# Side-chain swaps in a minibinder against ribonuclease VapC

The target is ribonuclease VapC from Pseudomonadota.

Target sequence: MIVVDTSVWIFALRDVQRESVAKLHRATAQGKILLGDMVLLEVLRGAHDDRHATFLETHLRKYPIVPMMDDRLAVAAAANYRHLRARGITIRALADLIIATFCIEHGHMLLHDDRDFLPMAEYLGLQLA

Starting minibinder sequence: QEEPPDIFQLIRMAKLFKKMAKGIDDDAPGRFYDTAIKYGDATPSELAYRAFKSLGDGYAHLAPEVLREFRAQ

Predicted complex (target, then binder):
Amino acid sequence: MIVVDTSVWIFALRDVQRESVAKLHRATAQGKILLGDMVLLEVLRGAHDDRHATFLETHLRKYPIVPMMDDRLAVAAAANYRHLRARGITIRALADLIIATFCIEHGHMLLHDDRDFLPMAEYLGLQLA
Amino acid sequence: QEEPPDIFQLIRMAKLFKKMAKGIDDDAPGRFYDTAIKYGDATPSELAYRAFKSLGDGYAHLAPEVLREFRAQ
Repeated sequence: MIVVDTSVWIFALRDVQRESVAKLHRATAQGKILLGDMVLLEVLRGAHDDRHATFLETHLRKYPIVPMMDDRLAVAAAANYRHLRARGITIRALADLIIATFCIEHGHMLLHDDRDFLPMAEYLGLQLA
Repeated sequence: QEEPPDIFQLIRMAKLFKKMAKGIDDDAPGRFYDTAIKYGDATPSELAYRAFKSLGDGYAHLAPEVLREFRAQ
């Protein structure tokens, strides 16, 4: 399956034309999209008001929504963080670390538009869509 | 035509609705959102007509222009 990062959802919901958004549309047509609950949180917290948030939630629930965090993932994410730090790389957004680790541990590809994921592809085996 | 729009198509329709409702309803994006929530399986044609009808019966004639621009992308 393909997990789509918040960066791509934000561009798509703003109707911005980018290659990542074109990939999202193609993957949607193929039924390959997973919406992580942390991604849902980040998208909905950016809503303009409760009406806009309800609109977004109503229509985003048409994608399969999956929980991204548990105690086993927390251990794996912490190890991934230390491994990157040993290489001089600090992931500043906790959500990015969790999203990438979820994809690695479950064998999902990540569709992103945020260069902060690139070290995790290079050093941790994150597969990019 | 026959398929309910996805969320991205709904956002494009909401932008077009806001543009066309300028000067009629200051809450135009919200009114379209309410319509899309209430009629979540409706076609673009039905959503456009219902959204403009919600401004008043006399506004339903504006729906074809929104649909034309939406389909032209």

All structures and binding outcomes here are computed predictions, not laboratory measurements.

## Trial 1

Q: What does swapping Arg12 to Leu, in helix 1 of the starting binder, do?

A: The score is about level, so the starting design remains the parent, the design on which the next swap is made. The parent has no reliable placement on VapC, and in the variant Leu12 makes no lasting target contact, which may explain why losing the charge matters little.

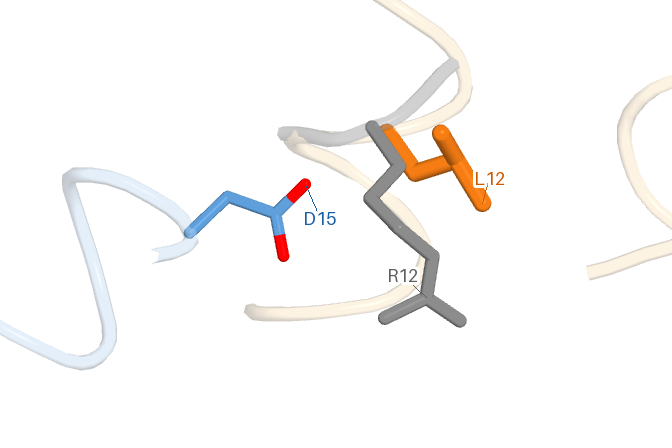
Binder Arg12 to Leu, with the old side chain in gray, the new one in orange and target Asp15 in blue. Only one of the repeated predictions is pictured each time, with dashes for its possible hydrogen bonds; the discussion ignores those that don't recur across predictions.

## Trial 2

Q: How does Asp34 to Tyr, in the binder's helix 2, fare?

A: It is predicted to bind worse and is dropped. A small acid becomes a large neutral ring, but neither design docks reliably enough to tie the loss to a contact.

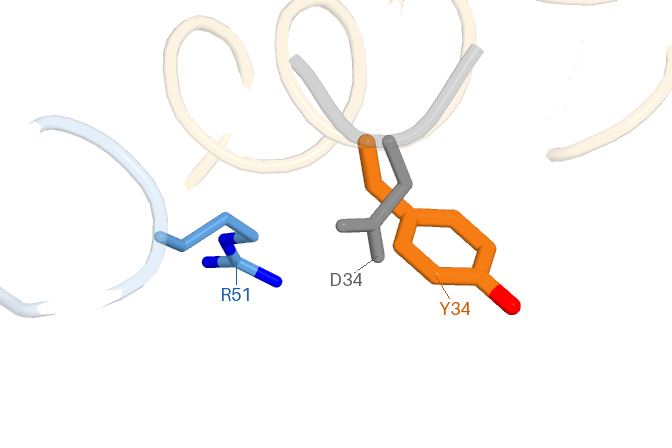
Binder Asp34 to Tyr, with target Arg51.

## Trial 3

Q: What follows from Leu10 to Trp in helix 1?

A: The variant is inferior by the score, and Leu10 stays. Both side chains are hydrophobic, so tryptophan's bulk is a possible cause, though both poses are uncertain.

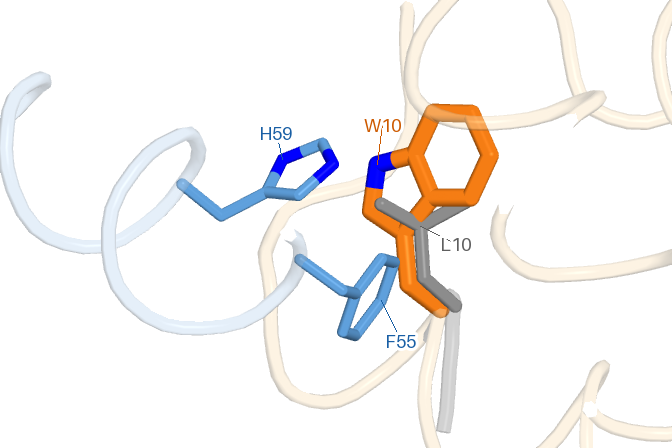
Binder Leu10 to Trp, with target Phe55 and His59.

## Trial 4

Q: How does the binder respond to Ile37 to Tyr in helix 2?

A: Predicted binding is worse, and the parent stands. Tyrosine's long aromatic side chain may need more room than the site offers, but there is no dependable pose to confirm this.

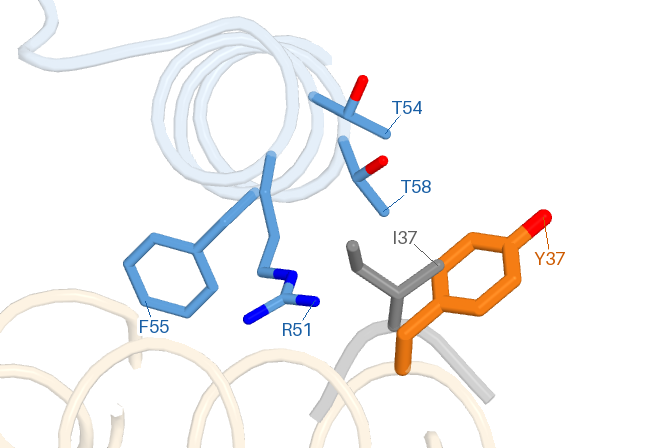
Binder Ile37 to Tyr, with target Arg51, Thr54, Phe55 and Thr58.

## Trial 5

Q: What happens with Leu10 to Ala in helix 1?

A: The score is essentially unchanged, and the swap is not kept. Placement remains uncertain. In this parent, position 10 seems to tolerate shrinking more readily than growing.

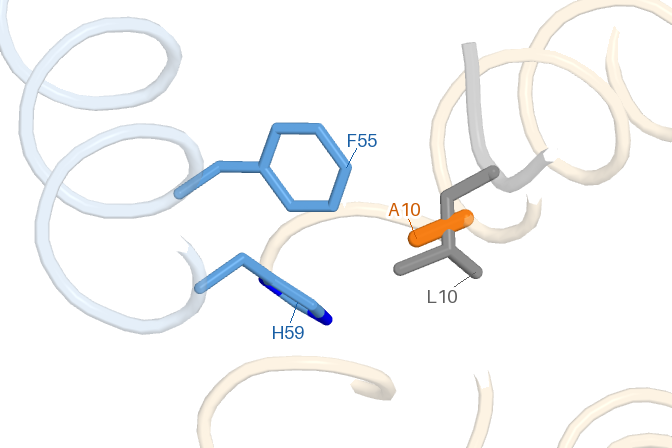
Binder Leu10 to Ala, with target Phe55 and His59.

## Trial 6

Q: What is the effect of Phe8 to Ile in helix 1?

A: Predicted binding is about the same, so Phe8 stays. Neither design settles on a clear pose, but the result suggests that a branched hydrophobic side chain can stand in for the ring.

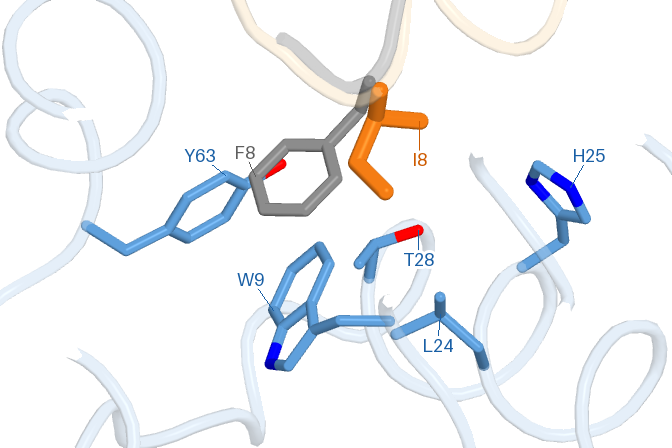
Binder Phe8 to Ile, with the old binder overlaid on the new pose and target Trp9, Leu24, His25, Thr28 and Tyr63 drawn.

## Trial 7

Q: How does Phe8 to Asn compare with the parent?

A: It is inferior by the score and is set aside. The contacts are again uncertain. Since isoleucine is tolerated and this small polar amide is costly, hydrophobic character probably matters here.

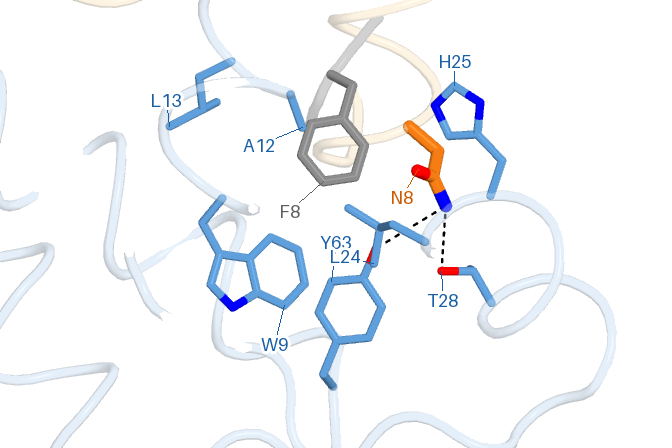
Binder Phe8 to Asn, with target Trp9, Ala12, Leu13, Leu24, His25, Thr28 and Tyr63.

## Trial 8

Q: What does Ile37 to Leu do in helix 2?

A: It roughly ties with the parent, which is retained. Leucine moves the branch point while keeping the size and hydrophobicity of isoleucine, and the docking stays unresolved.

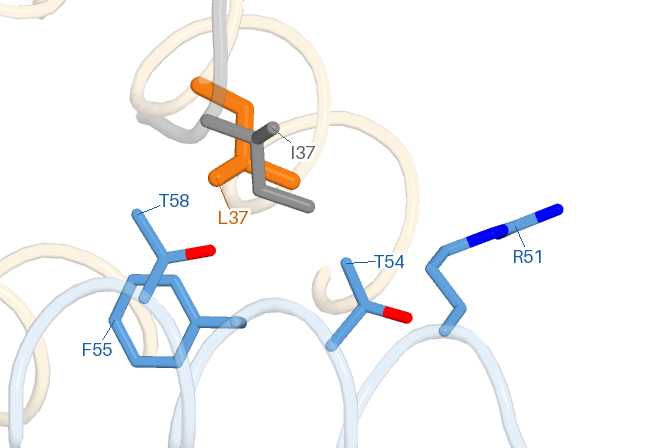
Binder Ile37 to Leu, with target Arg51, Thr54, Phe55 and Thr58.

## Trial 9

Q: What comes of Asp34 to Trp in helix 2?

A: The variant is predicted to bind worse, so Asp34 remains. As with tyrosine, an aromatic group replaces a negative charge. Without a trustworthy pose, either the added bulk or the lost charge could be responsible.

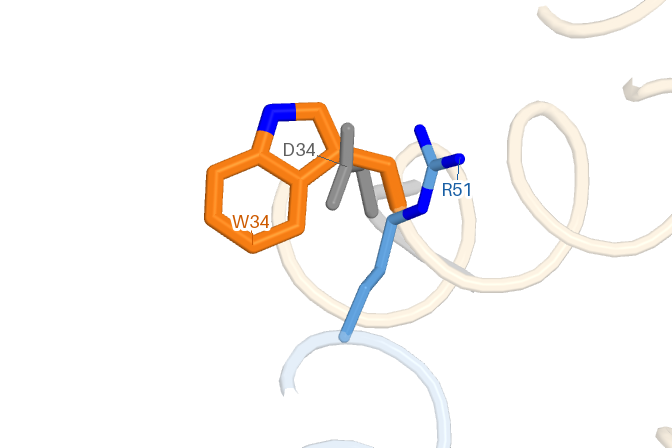
Binder Asp34 to Trp, with target Arg51.

## Trial 10

Q: How does Ile37 to Ala, in helix 2, fare?

A: It is superior by the score and becomes the parent. The binder, previously without a reliable placement, now takes a defined pose in which Ala37 rests against target Thr54. With tyrosine unfavorable and leucine neutral, the likely lesson is size: a lone methyl group may let helix 2 lie close to the target helix.

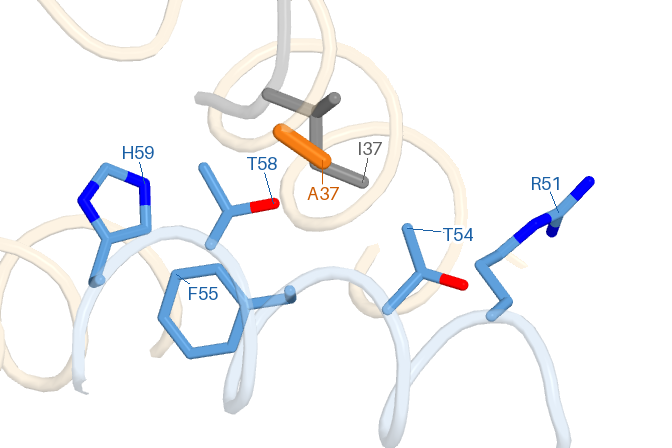
Binder Ile37 to Ala, with target Arg51, Thr54, Phe55, Thr58 and His59.

## Trial 11

Q: What happens with Ile11 to Phe in helix 1?

A: Predicted binding is far worse, and the swap is rejected. In the parent, Ile11 nestles against target Leu13 and Phe55, whereas with Phe11 the defined pose is lost. The larger, rigid ring probably does not fit this hydrophobic patch.

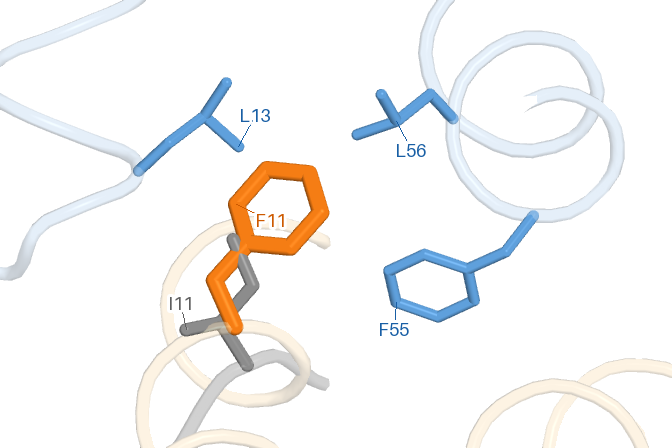
Binder Ile11 to Phe, with target Leu13, Phe55 and Leu56.

## Trial 12

Q: What is the effect of Asp34 to Arg in helix 2?

A: The variant is far inferior by the score and is discarded. The parent's Asp34 lies against target Arg51 and forms a salt bridge with it, while the variant no longer docks reliably. Arginine would put like charges face to face. All three replacements tried here remove the acid, which suggests that its charge matters.

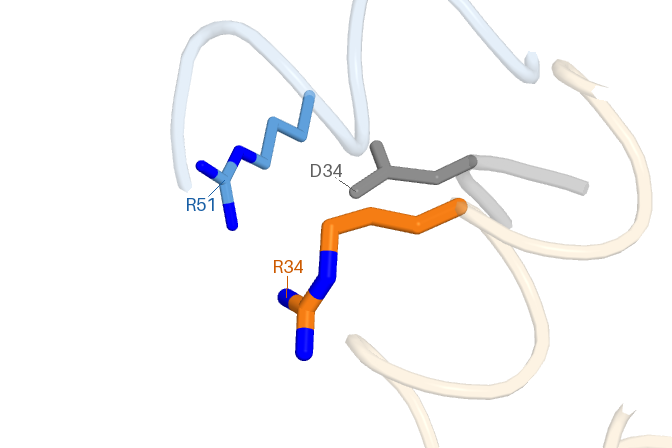
Binder Asp34 to Arg, with target Arg51.

## Trial 13

Q: What follows from Gly40 to Pro, in the loop after helix 2?

A: This design is predicted to bind better and is the new parent. Pro40 keeps glycine's backbone hydrogen bond to target Lys62 and adds contact with target Thr58. Elsewhere, binder Lys15 gains a hydrogen bond to the backbone of target Arg14. The added contacts may help, as may replacing flexible glycine with a residue that restrains the loop.

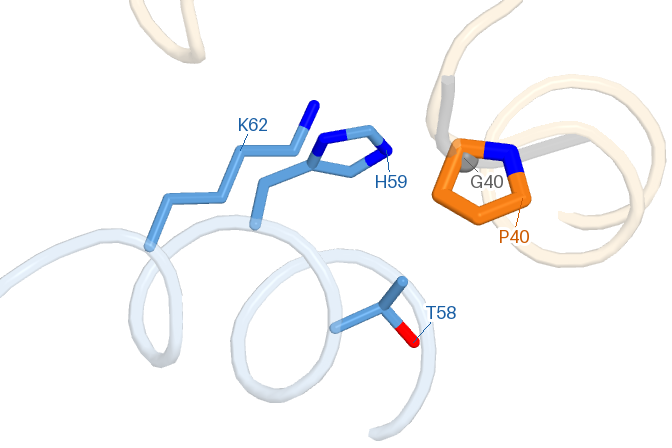
Binder Gly40 to Pro, with target Thr58, His59 and Lys62.

## Trial 14

Q: How does Arg31 to Lys, in helix 2, compare with the parent?

A: By the score it is superior, and Lys31 is carried forward with Ala37 and Pro40. Both side chains are positive and only graze target Arg51, so the contacts do not explain the gain.

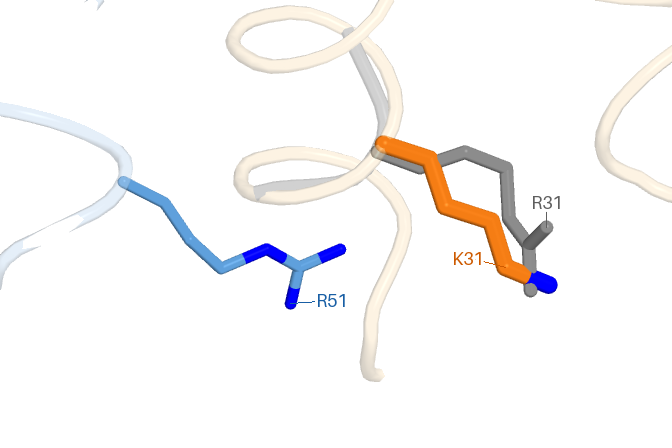
Binder Arg31 to Lys, with target Arg51.

## Trial 15

Q: What does Lys31 to Trp do at the same position?

A: It is predicted to bind worse, and Lys31 stays. Like lysine, tryptophan only brushes target Arg51. Binder Asp41 even gains a salt bridge with target Lys62, so the contacts leave the loss unexplained.

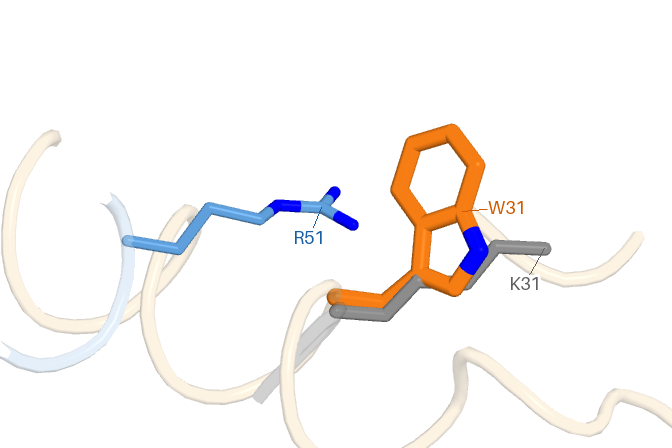
Binder Lys31 to Trp, with target Arg51.

## Trial 16

Q: How does the binder respond to Pro40 to Ser in the loop?

A: The score is about even, and the parent keeps Pro40. Serine preserves the backbone hydrogen bond to target Lys62 but gives up the contact with target Thr58, while binder Asp41 gains a salt bridge to Lys62. These changes may offset each other, or both proline and serine may steady the loop relative to glycine.

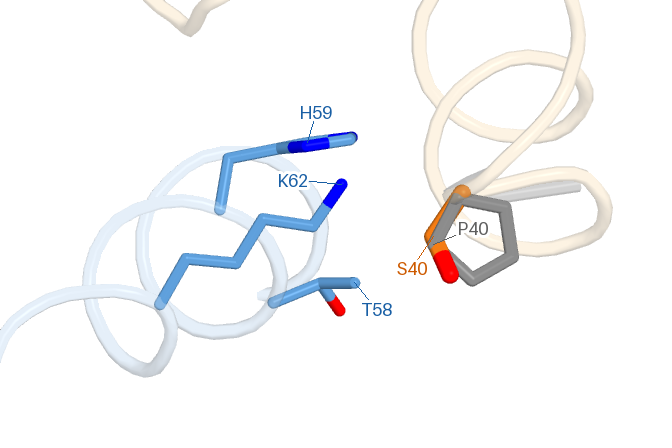
Binder Pro40 to Ser, with target Thr58, His59 and Lys62.

## The best design and what VapC wants

The best design carries Arg31 to Lys, Ile37 to Ala and Gly40 to Pro. It is far superior to the start by the score, and its interface is predicted with confidence.

Final sequence: QEEPPDIFQLIRMAKLFKKMAKGIDDDAPGKFYDTAAKYPDATPSELAYRAFKSLGDGYAHLAPEVLREFRAQ

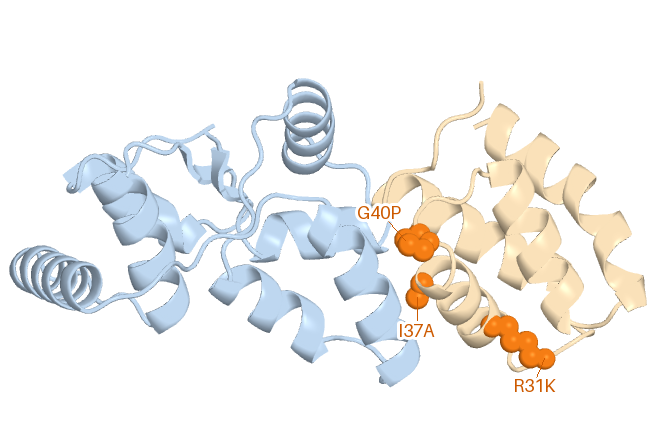
The whole final complex, with the target in pale blue, the binder in pale orange and side chains that differ from the start as orange spheres.

On binder helix 1, the predictions favor a hydrophobic face. Ile7 meets target Leu13, Leu56, His59 and Leu60, while Phe8 covers target Trp9, Ala12, Leu24 and His25. Leu10 lies against target Phe55 and His59, and Ile11 against target Leu13 and Phe55. Further along, positive Lys15 pairs with target Asp15 and hydrogen-bonds to the backbone of target Arg14.

Around helix 2, they favor acids facing target Arg51, which forms salt bridges with binder Asp27 and Asp34 and a hydrogen bond with the backbone of binder Gly30. Aromatic Tyr33 rests on target His52 and Phe55. Small side chains follow: Ala36 touches target Phe55 and makes a backbone hydrogen bond to target His59, and Ala37 sits against target Thr54. In the loop, proline or serine at binder position 40 maintains the backbone bond to target Lys62. The roles of binder positions 7, 15, 27, 30, 33 and 36 rest on the modelled structure alone, since no swap tests them.

The predictions disfavor large rings at binder positions 10, 11 and 37, a small polar residue at 8, and loss of the acid at 34, especially by charge reversal. At 31 they prefer lysine to arginine or tryptophan, for no evident contact reason. Overall, they favor closely fitted hydrophobic side chains around target Leu13 and Phe55, negative charge beside target Arg51, and a small residue opposite target Thr54.